# Mutating a nanobody against MoaC

The target was the probable cyclic pyranopterin monophosphate synthase (MoaC) of Pyrobaculum aerophilum.

Target sequence: MIVDISKKPDVFRYARASANADVKKCNTAVAAKAATVASRYLPFLHPLPLSATAWCKDGKFYVEGIAHWQTGVEMDVLFGVLVGLLGSGAVKIENLRVEIKQKQTTPPIIENVNTSEAPITREGDLVASAYGRMKVVNLDIVKNPVEKGHPIYAAQTAAALNAKRLCELLGGPCPSVQHFKIEIITSDSVEVRTFIKARDITPAPEALFSAGVALLTIWDMIKKYEKDENGQYPYTYISELHLD

Starting nanobody, numbered sequentially along the chain: EVQLVESGGGLVQPGGSLTLSCAASGFTFSSYWLAWYRQAPGKKRELVAGISSGGDTLYMDSVKGRFTISRDNAKNSVYLQMNSLRAEDTAVYYCAAEYGDDYIDYWGQGTLVTVSS

Structure prediction before any mutation:
Amino acid sequence: MIVDISKKPDVFRYARASANADVKKCNTAVAAKAATVASRYLPFLHPLPLSATAWCKDGKFYVEGIAHWQTGVEMDVLFGVLVGLLGSGAVKIENLRVEIKQKQTTPPIIENVNTSEAPITREGDLVASAYGRMKVVNLDIVKNPVEKGHPIYAAQTAAALNAKRLCELLGGPCPSVQHFKIEIITSDSVEVRTFIKARDITPAPEALFSAGVALLTIWDMIKKYEKDENGQYPYTYISELHLD
Amino acid sequence: EVQLVESGGGLVQPGGSLTLSCAASGFTFSSYWLAWYRQAPGKKRELVAGISSGGDTLYMDSVKGRFTISRDNAKNSVYLQMNSLRAEDTAVYYCAAEYGDDYIDYWGQGTLVTVSS
């Protein structure tokens, strides 16, 4: 279910997300663009007119966004960080999190940054596997239907669909997916493992992307139960996302 | 003006029961997700139970099977039946309301529950 927001007023919605990754050159242009189209990939997000900016500093990749709209933008900027890092050639991503989320009566100043691009390398094995782990406060909720639907089944579907769609965001040659498999386990955290076979070029970025999309889909579906009293996520984040 | 007013807190012995009530005014109660949160001294505020506008309930593991959340849209009220109370249930309990899966829109003032022999 896409939640009914028809009665919410427009206010300035701001969020900033970040992750740690060791990349040579940051693809901030892809990150900013991906954030603006996140609702096309994460199935329960409301579309909104997002302005987004991305940058790197001290081993961290950042995306911030603003919209004058009816819903928050934290999931959009998380998606922007994920895609931006994949577009920067990251194979290991840590601590993908919301740093701050807020409403404002006046437009916030988005950081002034230069855009940059980096080509993604498509050399490598035609079989790829990825692992992701998300820390959550309310693990039992993930195992049961919520207002939006069943988090695990929705995440499996979203991941399978998105395994074929990363090229829309990154450009360049696209793997022809021949097989996709996903496993989601709820232990002391939410764990995901993806497996992809592709024709001609490596699907390694798609293995990471589909794992990240599964976790972000779950996060979006349970987020009302993860927020603290100030609407922040101090204990909810993707702690690791990497190739096997 | 929007108000959420909790009542029913107090002192109770371990194994005892209490019913918390939260009376709401100033908004369209039936459209909102309602919840109970609690905050023990020196700890963060945590979700206890929630109930959707459609009546679907959800409980944290620590209270599942002991606590029951309910709502009465005709009375603009949400309730928390607390059974088999334990010392670790001692906290200030807060009523909360949210529309549109964004921020908690409204908080109550809280009611103290003390479980002690």
């Amino acid at each position: 279910m896409i939640v009914d927001i028809s009665k919410k007023p427009d206010v300035f919605r701001y969020a900033r997300a970040s992750a740690n990754a060791d990349v040579k050159k940051c693809n901030t242009a892809v990150a900013a663009k991906a954030a603006t189209v996140a609702s096309r990939y994460l199935p329960f997000l409301h579309p909104l007119p997002l302005s987004a900016t991305a940058w790197c500093k001290d081993g961290k990749f950042y995306v911030e966004g603003i919209a004058h709209w009816q819903t928050g933008v934290e999931m959009d900027v998380l998606f922007g960080v994920l895609v931006g890092l994949l577009g920067s050639g990251a194979v290991k991503i840590e601590n993908l999190r919301v740093e701050i989320k807020q409403k404002q009566t006046t437009p916030p100043i988005i950081e002034n940054v230069n855009t940059s691009e980096a080509p993604i390398t498509r050399e490598g094995d035609l079989v790829a596997s990825a692992y992701g782990r998300m820390k959550v406060v309310n693990l039992d909720i993930v195992k049961n239907p919520v207002e939006k639907g069943h988090p695990i089944y929705a995440a499996q579907t979203a991941a399978a669909l998105n395994a074929k769609r990363l090229c829309e965001l990154l450009g360049g040659p696209c793997p022809s997916v021949q097989h996709f498999k996903i496993e989601i386990i709820t232990s002391d955290s939410v764990e995901v493992r993806t497996f992809i076979k592709a024709r001609d070029i490596t699907p390694a970025p798609e293995a990471l992307f589909s794992a990240g999309v599964a976790l972000l889909t779950i996060w979006d579906m349970i987020k009302k139960y993860e927020k603290d009293e100030n609407g922040q996520y101090p204990y909810t984040y993707i702690s690791e996302l990497h190739l096997d | 003006e929007v108000q959420l007013v909790e009542s029913g807190g107090g002192l109770v012995q371990p194994g005892g029961s209490l019913t918390l009530s939260c009376a709401a005014s100033g908004f369209t109660f039936s459209s909102y997700w309602l919840a109970w949160y609690r905050q023990a001294p020196g700890k963060k505020r945590e979700l206890v139970a929630g109930i959707s506008s459609g009546g679907d309930t959800l409980y944290m593991d620590s209270v599942k099977g002991r606590f029951t959340i309910s709502r009465d849209n005709a009375k603009n009220s949400v309730y928390l039946q607390m059974n088999s109370l334990r010392a670790e249930d001692t906290a200030v309990y807060y009523c909360a309301a949210e529309y549109g899966d964004d921020y908690i829109d409204y908080w109550g003032q809280g009611t103290l529950v003390t479980v002690s022999s």

All structures and binding effects described here were computed, not measured.

## D101E and D102S

Against the starting design, D101E with D102S was predicted to bind more weakly. In the binder's CDR3 loop, D101 had formed a salt bridge with target K148, and D102 with target K8, R13 and K101. The variant could not be placed reliably on the target, so its contacts offered no explanation.

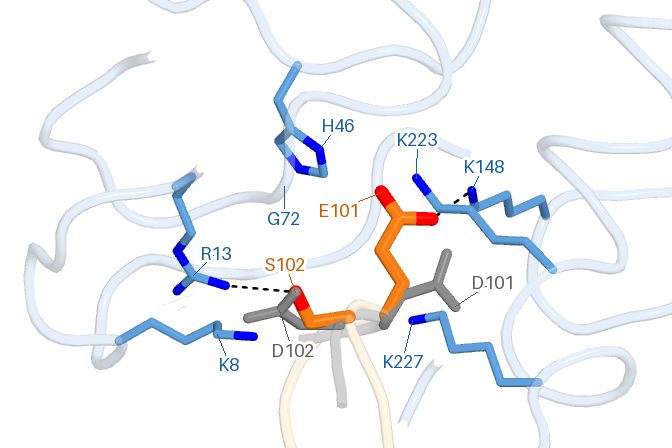
D101E and D102S (old side chains gray, new orange) with target residues (blue) including K8, R13 and K148. Throughout, dashed lines are the polar contacts of just the one model drawn; the text follows the consensus of the predictions, so the two can differ.

## D56S, L58F and D102S

This variant was modelled to bind about as tightly as the starting design, which was retained. Binder position 56 made no lasting contact, and F58 lay against target I141 and Y225 as leucine had. S102 traded its salt bridges for a hydrogen bond to the target's G72 backbone, while binder D101 gained a possibly compensating bridge to K223.

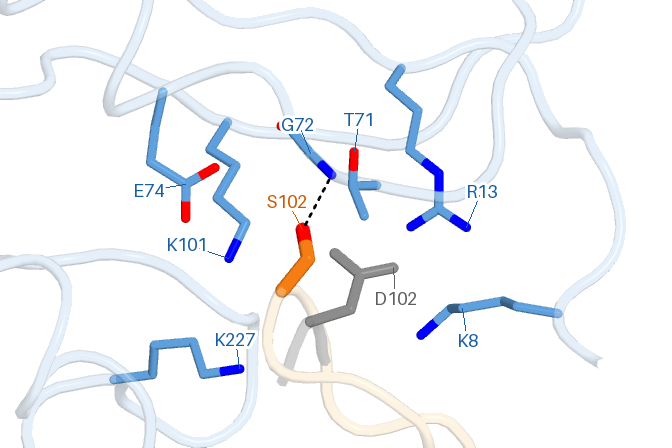
D102S with target K8, R13, G72 and K101.

## Y99W and D102S

Checked in silico, Y99W with D102S looked like a large downgrade. Binder Y99 had rested against target I5, K7 and K8 and hydrogen-bonded to the D4 backbone. No dependable complex emerged, but the earlier tolerance of D102S cast suspicion on tryptophan.

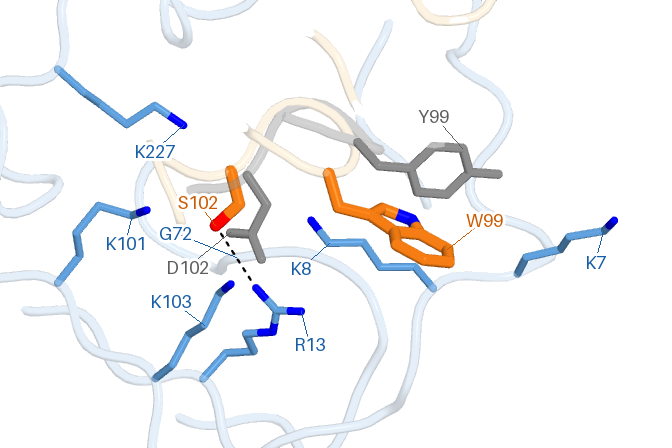
Y99W and D102S with target K7, K8, R13 and K101.

## W33D, G50Y, D56R, L58V and D61K

Taken together, these mutations greatly helped predicted binding, and all were carried forward. Binder W33 had lain against target K224 and Y225. Now Y50 covered them where glycine had made no steady contact, and D33 formed a salt bridge with K224. R56 reached target V146 and E147, V58 kept leucine's contacts, and K61 removed a negative charge beside target D140. Better charge matching with preserved aromatic packing probably contributed, although no mutation was tested alone.

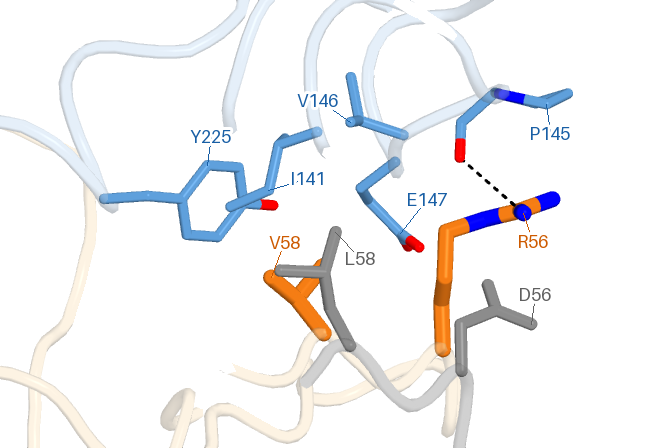
L58V and D56R with target I141, V146, E147 and Y225.

## R56S and Y99W

What R56S and Y99W did to predicted binding was weaken it sharply relative to the best design so far. Binder S56 only grazed target E147. W99 reached target P9 but lost tyrosine's packing against D4 and I5 and its hydrogen bonds to D4 and S6. The larger ring, lacking a hydroxyl, seemed poorly suited to this segment.

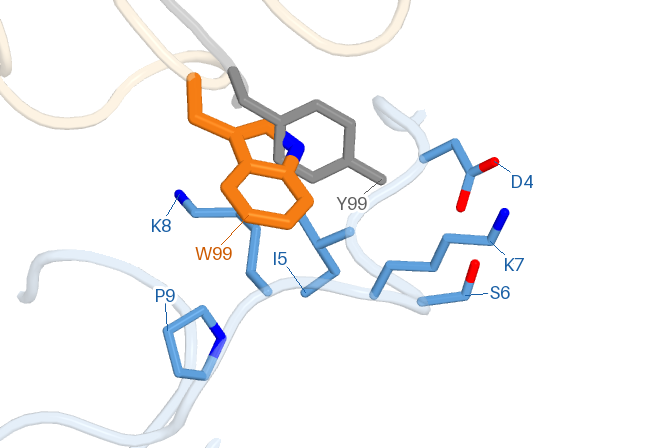
Y99W with target residues D4 through P9.

## R56S and G100N

For complex formation, the computed consequence of R56S with G100N was a loss. Serine again gave up arginine's packing. Binder N100 touched target V3 and bonded to the D4 backbone, while neighbouring Y99 lost its hold on D4 and I5. A side chain in place of glycine may have displaced the tyrosine.

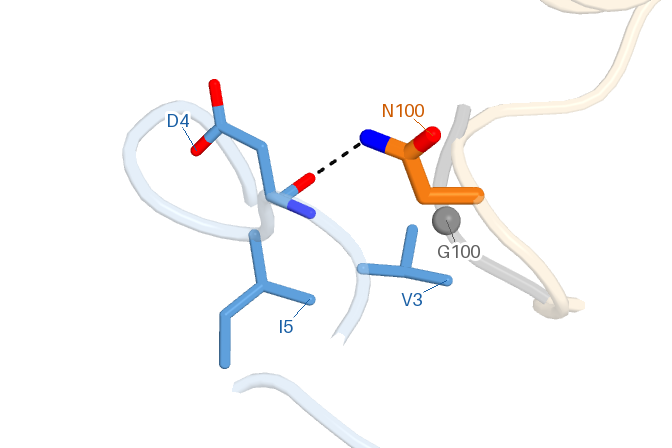
G100N with target V3, D4 and I5.

## S52N and R56N

Against the best design so far, S52N with R56N was predicted to be equivalent and was not kept. Binder N52 preserved serine's hydrogen bond to target E147. N56 still lay against E147 but left V146, suggesting that arginine's length and charge were dispensable.

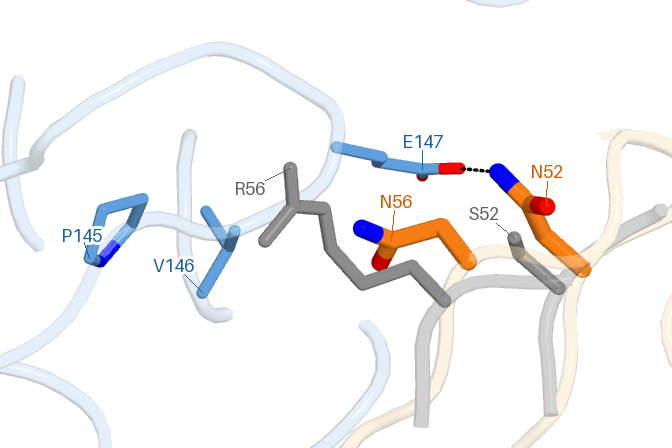
S52N and R56N with target P145, V146 and E147.

## R56N, D101E and I104M

This variant was modelled to bind slightly more tightly and became the best design so far. Binder E101 kept aspartate's salt bridges to target K148 and K223, N56 touched E147, and M104, like isoleucine, only brushed K227. The contacts did not explain the small gain.

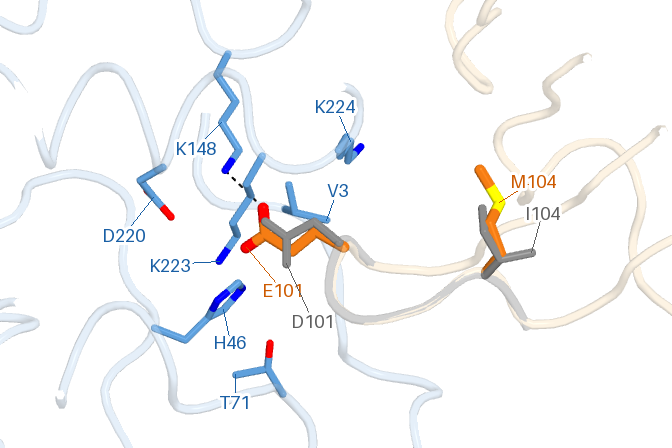
D101E and I104M with target K148, D220, K223 and K224.

## N56Y and M104I

In silico, N56Y with M104I made no appreciable difference, and neither was adopted. Binder Y56 added contact with target V146 alongside E147, while position 104 stayed marginal. The extra packing brought no evident benefit.

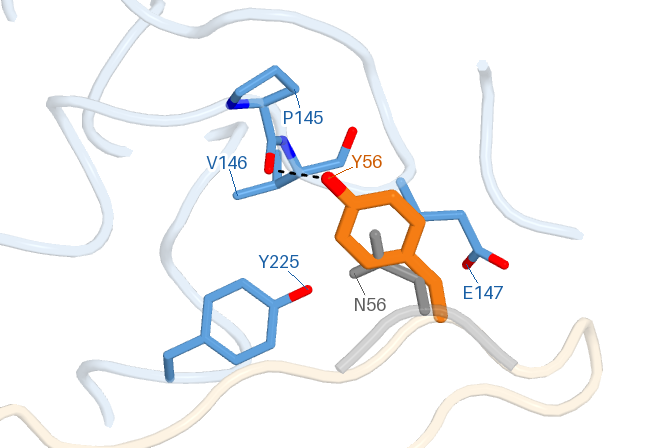
N56Y with target V146, E147 and Y225.

## S53E, T57I and M104I

Together, these mutations did not change predicted binding and were set aside. Binder positions 53 and 57 had no stable target contact before or after, and 104 scarcely reached target K227, which probably explained the tolerance.

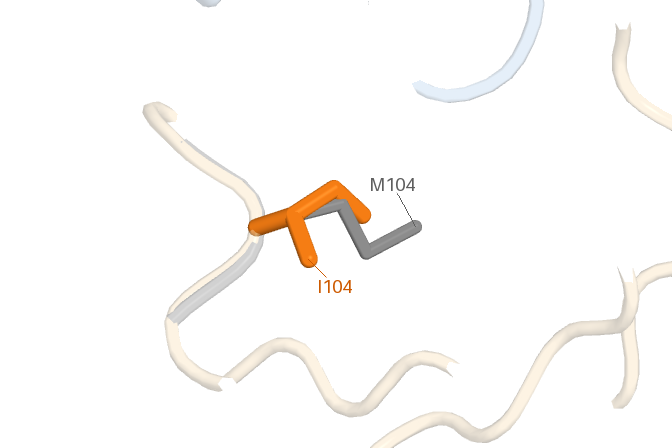
M104I, with no target residue near enough to show.

## T57I, E101Y and M104I

What these mutations did to computed binding was weaken it greatly. Binder Y101 hydrogen-bonded to target E147 and K224 but lost glutamate's salt bridges to K148 and K223. Since T57I and M104I had just been tolerated, removing the negative charge among these lysines was the likeliest cause.

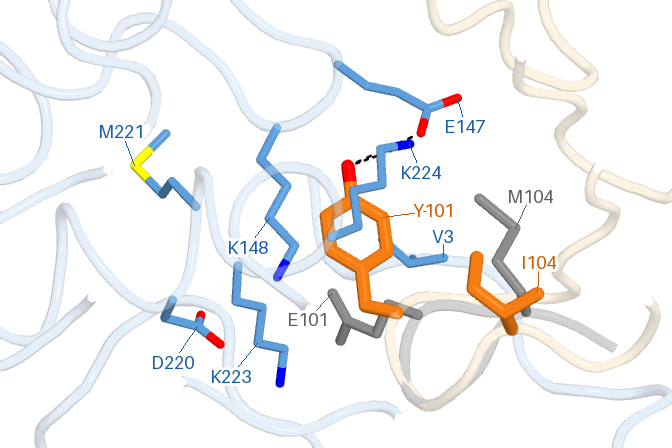
E101Y and M104I with target E147, K148, K223 and K224.

## S52N, S53E, Y103F and M104I

The predicted consequence of these mutations was a slight gain, and all were carried forward. Binder F103 lost tyrosine's hydrogen bonds to the target backbone but still packed against K101, Q102, K103, N230 and G231, suggesting that the ring mattered more than the hydroxyl. N52 kept the bond to target E147, while E53 and I104 remained peripheral. The source of the gain was unclear.

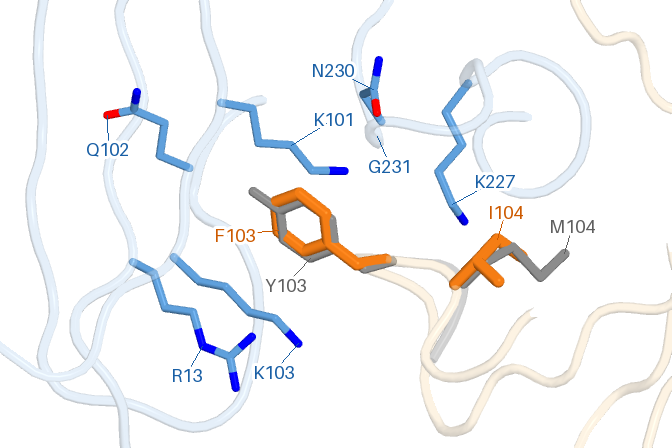
Y103F and M104I with target K101, Q102, K103, N230 and G231.

## T57I

Against the best design so far, T57I alone was computed to be equivalent and was not retained. Neither side chain engaged the target steadily.

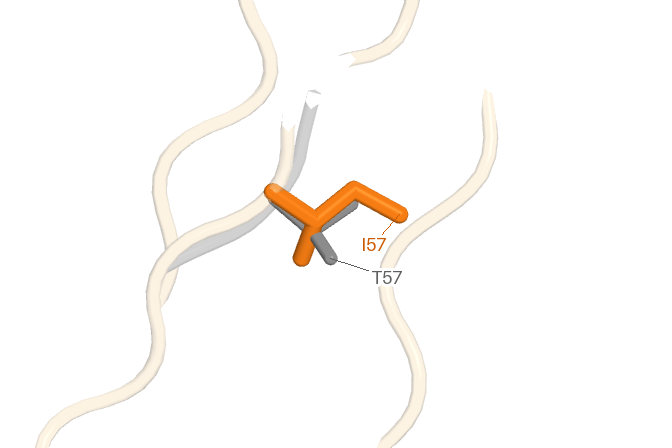
T57I, with no target residue close enough to draw.

## E98Q and G100W

This variant was predicted to bind far less tightly than the best design so far. Neutral Q98 lost the binder's salt bridge to target K227. W100 pressed against target V3, K8, E147 and K224, where glycine had made only glancing contacts. Lost charge, added bulk or both could have been responsible.

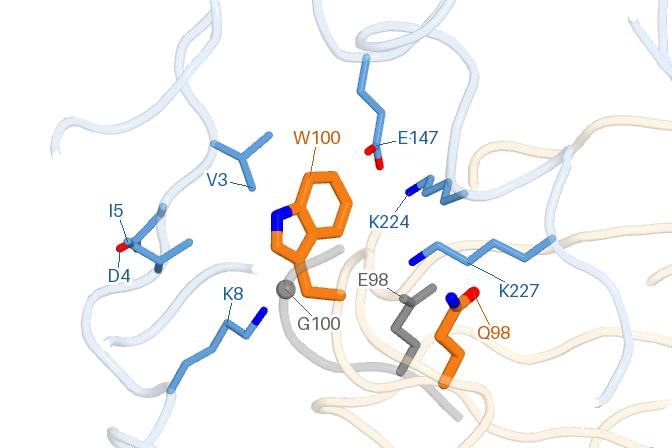
E98Q and G100W with target V3, K8, E147, K224 and K227.

## N52H, E53S and T57I

Checked in silico, this variant looked level with the best design so far and was not adopted. Binder H52 kept the hydrogen bond to target E147 and added bonding and packing with Y225, without apparent benefit. Positions 53 and 57 still lacked steady contacts.

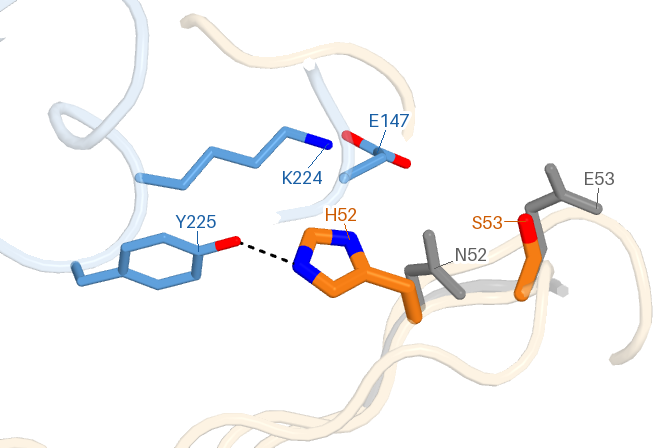
N52H and E53S with target E147, K224 and Y225.

## What the target wants from a binder

The best design overall was the variant that introduced S52N, S53E, Y103F and M104I. It had a confidently modelled interface and was predicted to bind far better than the starting nanobody.

Final sequence: EVQLVESGGGLVQPGGSLTLSCAASGFTFSSYDLAWYRQAPGKKRELVAYINEGGNTVYMKSVKGRFTISRDNAKNSVYLQMNSLRAEDTAVYYCAAEYGEDFIDYWGQGTLVTVSS

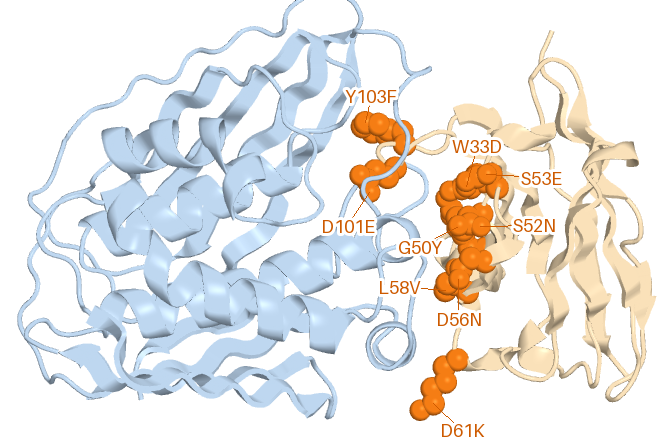
The final complex, with the target pale blue, the binder pale orange and side chains that differ from the start as orange spheres.

The predictions favored acidic binder residues facing this lysine-rich surface: D33 with target K224, E98 with K227, and glutamate or aspartate at 101 with K148 and K223. Binder D102 and D105 also formed salt bridges, although D102 was replaceable in one combination.

They also favored aromatic packing, with binder Y50 on target K224 and Y225, Y99 along target D4 to K8, and phenylalanine or tyrosine at 103 against target K101 to K103. Binder position 58 suited a hydrophobic side chain beside target I141 and Y225, and 52 a hydrogen-bond donor for E147. Positions 53, 57 and 104 were permissive.

The predictions disfavored variants with tryptophan at 99, a replacement for G100, a lost acid at 98 or 101, or serine in place of R56, though each of these was tested only alongside other mutations.